Scientist: The target is a bacterial large polyvalent protein-associated domain-containing protein: MDEDIFGKKDNSFNYQMLSRLKQDCNYFLGNGNRSERSLWAGSVDGQIAEMKSLWEQFSEDEKPEWLTYEEILDYEKKMKQDELKEEDK

The starting antibody Fv, numbered sequentially along its heavy (HC) and light (LC) chains, is: VH: QVQLVESGGNVVQPGRSLRLSCTASGFTFSDYNMHWVRQAPDKGLEWVAIIIYFEDIKFYADSVKGRFTISRDNSKDTLYLQMNSLRAEDTAVYYCAKEGGEDYPSYIMDVWGQGTTVTVSS VL: DIQMTQSPSTLSASVGDRVTITCRASQSISKFLAWYQQKPGKAPKLLIYKASNLQSGVPSRFSGSGSGTEFTLTISGLQPDDFATYYCQQDSRNYTFGQGTKVEIK

This is the structural model for those sequences.
Amino acid sequence: MDEDIFGKKDNSFNYQMLSRLKQDCNYFLGNGNRSERSLWAGSVDGQIAEMKSLWEQFSEDEKPEWLTYEEILDYEKKMKQDELKEEDK
Amino acid sequence: QVQLVESGGNVVQPGRSLRLSCTASGFTFSDYNMHWVRQAPDKGLEWVAIIIYFEDIKFYADSVKGRFTISRDNSKDTLYLQMNSLRAEDTAVYYCAKEGGEDYPSYIMDVWGQGTTVTVSS
Amino acid sequence: DIQMTQSPSTLSASVGDRVTITCRASQSISKFLAWYQQKPGKAPKLLIYKASNLQSGVPSRFSGSGSGTEFTLTISGLQPDDFATYYCQQDSRNYTFGQGTKVEIK
């Protein structure tokens, strides 16, 4: 658990961006009423793709503790449920 | 009504510490990101810090990183800024601000407090 | 980091004038730009979000436009209440303010 403050600062912009992408997903699934306008990327597919791409840019020891890849896949699944429900009509 | 009230600004010597508070009312405090923004005398606005409402994730401007700590107490609807190792260039009015807006996604600061003044001088 | 540059720094105008303030981003911020108004001794007040959306309660003489790297705030028919300093802010990825534009009475 080496805390090199310099190395973590190099990722600061990317951590902020990733936390925003996660925040938008939480809003979309909650009070955002599944509106794609509430997503930074403007679409579910774009949002998830950006989260995956940015998350994978972190080295293993720099991955944020507040977001796992499995959680990104869970967001993807939950956010696409509305499309399945509309098709089931 | 949504309201934010800052307090704790003071005149202090360089190297000292201060803790600012921001009391919130009129909204569900725990559901929103909160910011600190400062403005030096006769200067523009400088973003200082954010605390993300979920998991208390925090980010800072490079100018204050390692010296300032943002925190919140949701049971008291209060935001804090712990300012350590104060420098002359930290002299400013400090505003707290609520993140949010009418049309999402909204990362803007829709409600601001009145500000509290910090002066760091010998 | 994303740099935000406003122009002009100071603008002199008369009541009734149409004034335009520009804000440039060092890289694309899509439409994630806000405009704030600040009067001396007061906190900033949100005017416009997402480049062109008026905040509730803001007079319709205020308008915003732009996307990508170049944005404008326009005041059509300047009123006495509009003499203030205006700040842009990008909120695309993090938070950066422009340096401000002061609108003064001519």

Colleague: Every structure and binding effect here is predicted, not measured.

Scientist: LC R93 rests against target F13 and M17. Before I order R93A, is it expected to hurt binding?

Colleague: No, it's predicted to be essentially neutral, so the parent, our best design so far, stays. Alanine keeps both contacts and adds target Q16, suggesting the long side chain is dispensable.

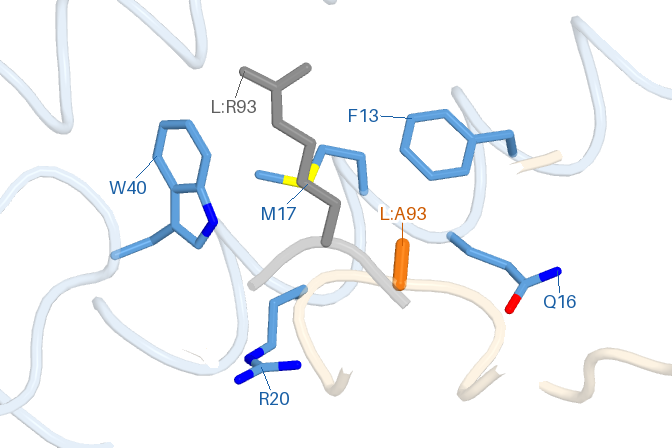
LC R93A near target F13, Q16 and M17, with the old side chain gray, the new orange and target residues blue. Dashes in these pictures mark polar contacts in a single prediction; the discussion ignores those that don't recur across predictions.

Scientist: HC E55 forms a salt bridge with target K22 and touches W66. Is E55A enhancing, neutral or detrimental?

Colleague: Neutral in the predictions, and the parent stays. Alanine keeps only the target W66 contact, so the bridge probably adds little.

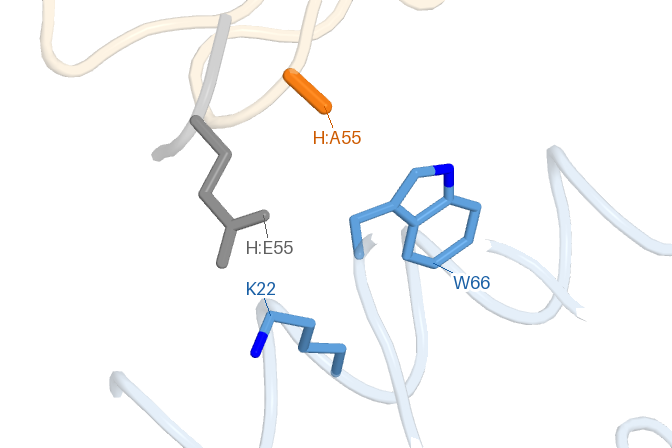
HC E55A beside target K22 and W66.

Scientist: HC I52 grazes target S19 and Q23, HC I57 meets W66, HC P105 meets S38 and L39, and LC Y95 has no steady contact. Would HC I52Y+I57T+P105L with LC Y95S lose grip?

Colleague: Yes, its modelled grip loosens, so it's dropped. The tyrosine settles against target S19 and Q23, but threonine leaves W66 and leucine leaves L39. The binder shifts, losing hydrogen bonds to target R20, D24 and W40. That may explain the decline, though no single mutation can be blamed.

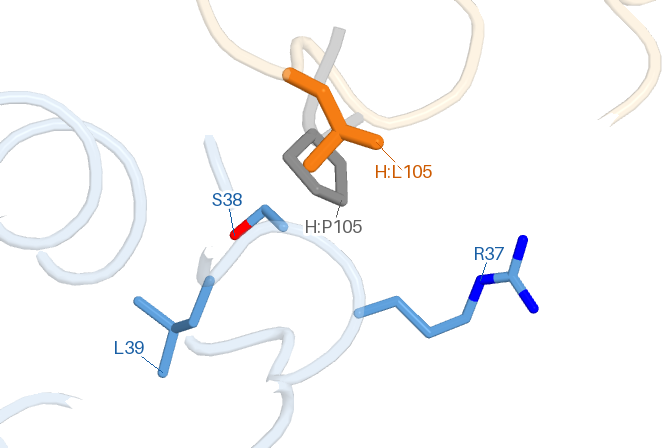
HC P105L beside target R37, S38 and L39.

Scientist: HC N33 hydrogen-bonds to target Q23, HC Y53 brushes Q23 and N26, HC F54 lies against K22 and Q23, and the LC S92 backbone bonds to R20 and W40. Does HC N33W+Y53W+F54W with LC S92G strengthen the hold?

Colleague: No, predicted binding gets far weaker, and the parent stays. No reliable bound arrangement emerges, so crowding by three tryptophans is only a guess.

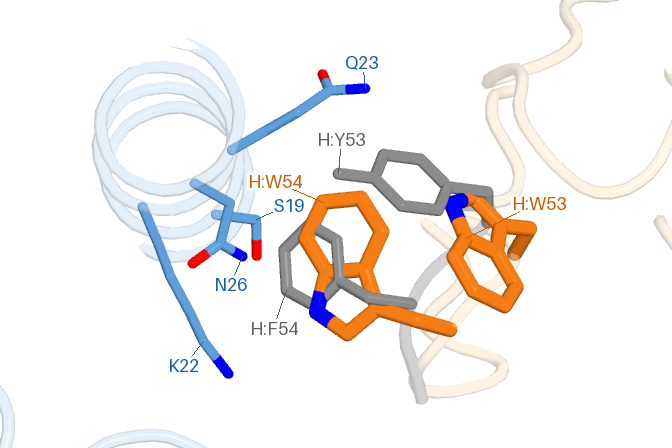
HC Y53W+F54W near target K22, Q23 and N26.

Scientist: HC I52 only skims target S19 and Q23. Is binding diminished in the I52Q mutant?

Colleague: No, computed binding is about the same, so it isn't kept. Glutamine hydrogen-bonds to target S19 while HC F54 trades Q23 for N26, perhaps an even exchange overall.

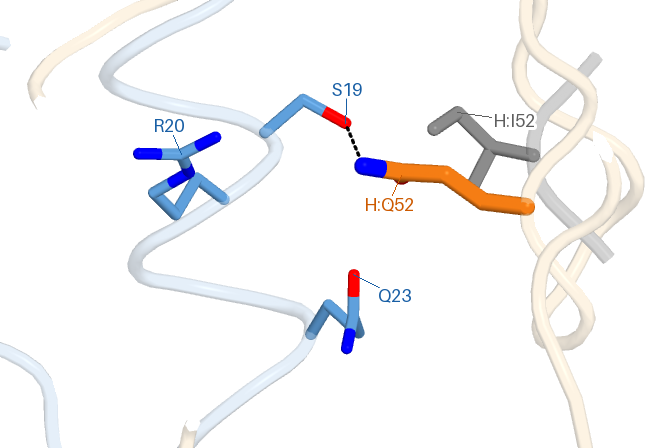
HC I52Q near target S19, R20 and Q23.

Scientist: LC S92 holds target R20 and W40 through backbone hydrogen bonds. Is S92F a help, a hindrance or neither?

Colleague: A predicted help, making this the parent. Both bonds survive, and the new ring and HC Y107 now press against target W40. Burying that broad indole probably supplies the gain.

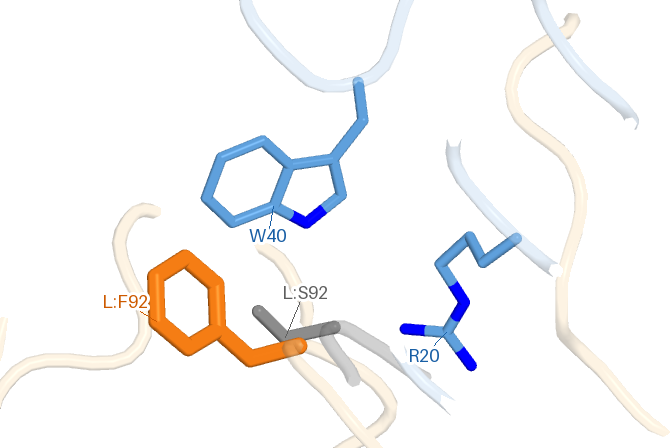
LC S92F beside target R20 and W40.

Scientist: LC S30 makes no lasting target contact. Before S30R goes on my order sheet, does it hurt binding?

Colleague: No, it's predicted to help, and it carries forward. Arginine hydrogen-bonds to the backbone of target W40, apparently spanning a gap serine cannot.

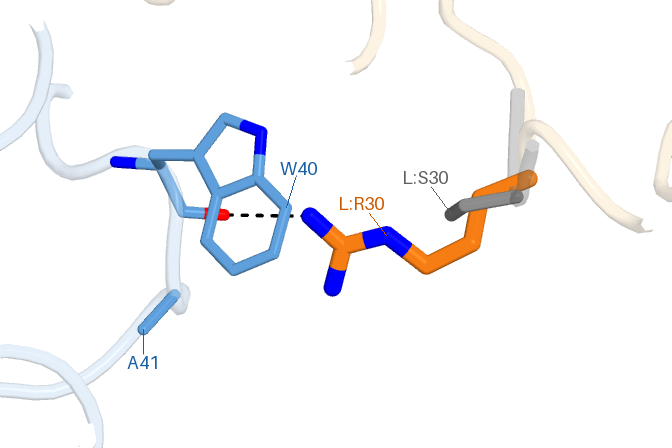
LC S30R near target W40 and A41.

Scientist: HC F54 contacts target K22 and Q23, and HC F59 covers Y15, Q16 and S19. LC R93 touches target F13 and M17, and LC Y95 now hydrogen-bonds to R20. How would you classify HC F54Y+F59Y with LC R93L+Y95R?

Colleague: Strongly detrimental to predicted affinity, so it's dropped. HC Y54 bonds to the backbone of target Q23 and LC L93 adds Q16, but the binder shifts, HC Y59 keeps only S19, and LC R95 loses R20. Repulsion between those arginines may contribute, though the mutations aren't separated.

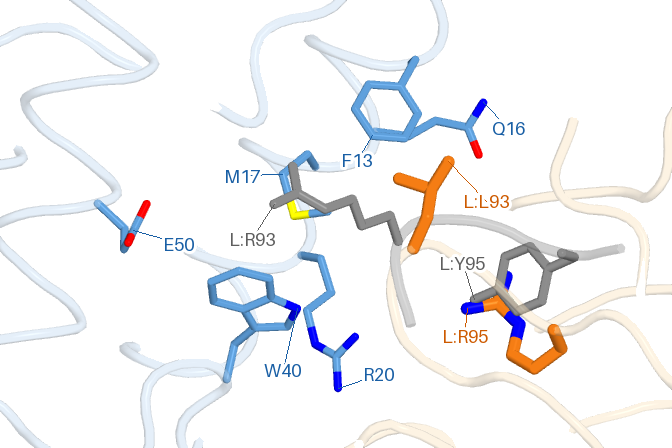
LC R93L+Y95R near target F13, Q16, M17 and R20.

Scientist: HC I57 leans on target W66. Would I57L lose grip?

Colleague: No, its expected grip stays about the same, and the parent remains. Leucine also reaches target W66, so either aliphatic shape seems adequate.

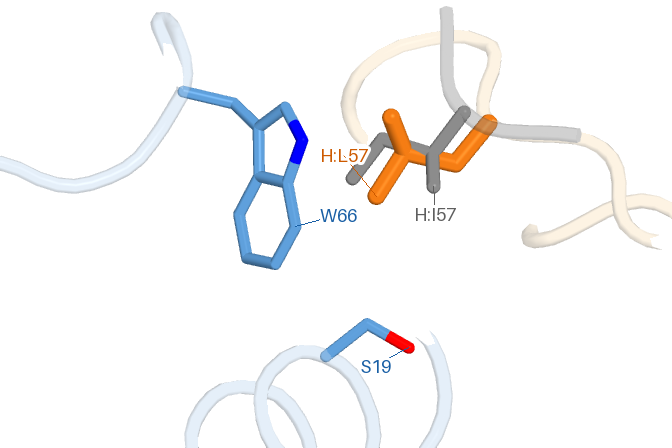
HC I57L near target S19 and W66.

Scientist: Back to LC R93, against target F13 and M17. Does R93S strengthen the hold?

Colleague: No, predicted binding stays roughly where it is, so it isn't adopted. Serine keeps target F13 but loses M17, apparently a minor contact.

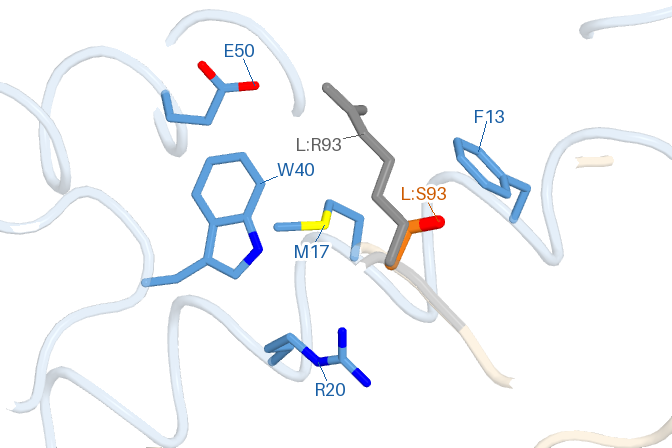
LC R93S near target F13 and M17.

Scientist: HC N33 hydrogen-bonds to target Q23. Is binding diminished in N33D?

Colleague: Yes, diminished in the predictions, and the parent stays. The bond survives, but LC Y95 loses target R20 and LC R93 loses M17. The local contact doesn't explain this; partly burying a charge may be costly.

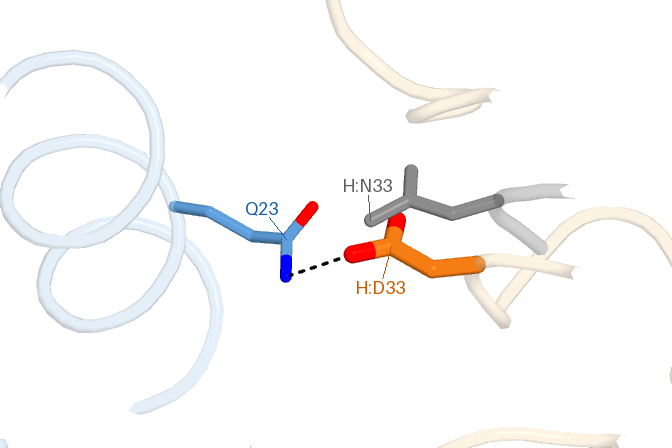
HC N33D beside target Q23.

Scientist: HC F59 lies across target Y15, Q16 and S19. What's your verdict on F59M: help, hindrance or neither?

Colleague: Neither, as modelled, so the parent stands. Methionine contacts target S12, F13 and Q16. Elsewhere HC I57 gains target Y15 and HC E55 loses its K22 bridge, among changes that seem to cancel.

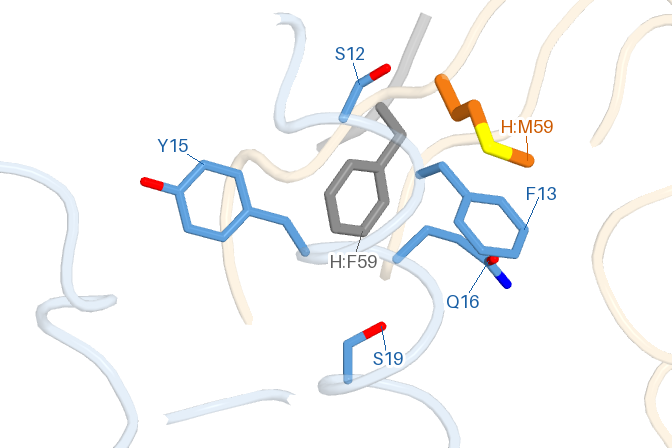
HC F59M near target S12, F13, Y15, Q16 and S19.

Scientist: HC Y104 sits against target Y27 and S38. Before I order Y104R, does it hurt binding?

Colleague: No, it actually improves predicted binding and joins the parent. Arginine keeps both contacts and adds a salt bridge to target D24. Its long stem probably replaces the ring's packing while its charge complements the acid.

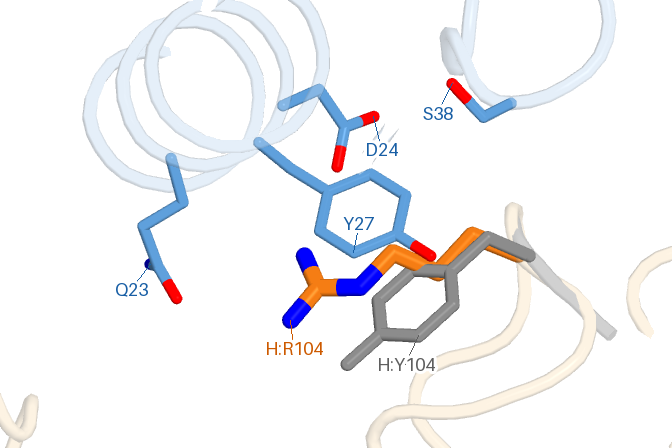
HC Y104R near target D24, Y27 and S38.

Scientist: HC I52 now touches target Q23, and HC F59 covers Y15, Q16 and S19. LC F92 holds target R20 and W40, while LC R93 meets F13 and M17 and now pairs with E50. Is HC I52Y+F59T with LC F92Y+R93G enhancing, neutral or detrimental?

Colleague: Enhancing, by prediction, and it becomes the parent. HC Y52 nestles against target S19, R20 and Q23, hydrogen-bonding to S19 and the R20 backbone. HC T59 keeps target Y15 and Q16, LC Y92 preserves its predecessor's contacts, and LC G93 hardly touches anything. Framework residues HC W47 and D62 reach target Q16 and S12, respectively.

These gains apparently outweigh losses that include the HC N33 bond to target Q23 and the HC R104 bridge. No mutation earns sole credit, and HC I52Y also appears in an earlier losing mutant.

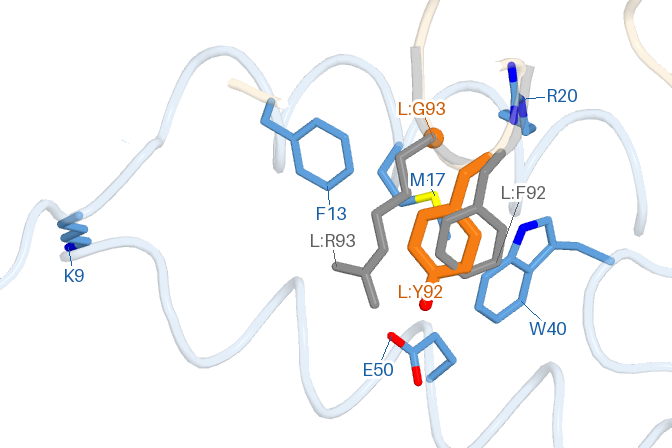
LC F92Y+R93G near target F13, M17, R20, W40 and E50.

Scientist: HC T59 contacts target Y15 and Q16, HC R104 contacts Y27 and S38, LC Y92 holds R20 and W40, and LC Y95 bonds to R20. Would HC T59S+R104G with LC Y92F+Y95K lose grip?

Colleague: Yes, its computed grip loosens greatly, so it's discarded. The binder shifts, serine loses contact, glycine scarcely reaches target Y27, and phenylalanine leaves W40 for F13. Lysine puts positive charge beside target R20. Lost packing and repulsion are plausible causes, while LC F92 works well in earlier parents.

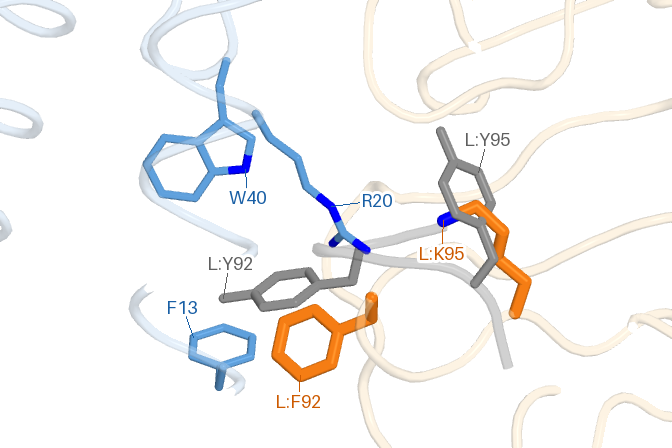
LC Y92F+Y95K near target F13, R20 and W40.

Scientist: LC R30 hydrogen-bonds to the backbone of target W40. Is binding diminished in R30H?

Colleague: Yes, predicted binding falls sharply, and the parent stays. Histidine makes no steady contact, and HC Y52 trades its bonds to target S19 and R20 for one to Q16. Like serine, histidine is probably too short to anchor this edge.

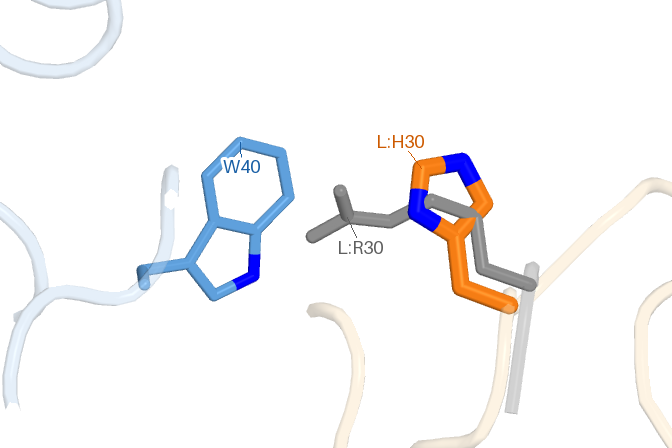
LC R30H beside target W40.

Scientist: Which design comes out best overall?

Colleague: HC I52Y+F59T+Y104R with LC S30R+S92Y+R93G, whose interface is confidently modelled and which is predicted to bind far better than the start: VH: QVQLVESGGNVVQPGRSLRLSCTASGFTFSDYNMHWVRQAPDKGLEWVAIIYYFEDIKTYADSVKGRFTISRDNSKDTLYLQMNSLRAEDTAVYYCAKEGGEDRPSYIMDVWGQGTTVTVSS VL: DIQMTQSPSTLSASVGDRVTITCRASQSIRKFLAWYQQKPGKAPKLLIYKASNLQSGVPSRFSGSGSGTEFTLTISGLQPDDFATYYCQQDYGNYTFGQGTKVEIK

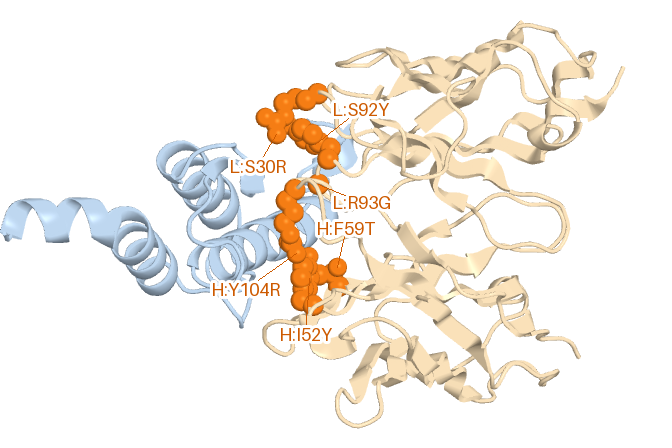
The final complex, with the target pale blue, the binder pale orange and side chains that differ from the start as orange spheres.

Scientist: So what does this target want from a binder?

Colleague: The predictions favor surrounding target W40 with rings, from LC F32, HC Y107 and an aromatic at LC 92, while LC R30 reaches its backbone. Target R20 takes hydrogen bonds from LC Y95 and the neighboring loop backbone, and target D24 takes one from HC Y107. Arginine suits HC 104, against target Y27 and S38. Tyrosine at HC 52 fits along target S19 to Q23, at least with its accompanying mutations.

LC 93 and HC 55, 57 and 59 tolerate the single substitutions tried. The predictions disfavor histidine or serine at LC 30 and aspartate at HC 33. On evidence from combined mutations only, they also discourage positive charge at LC 95, glycine at HC 104 and clustered tryptophans facing target Q23.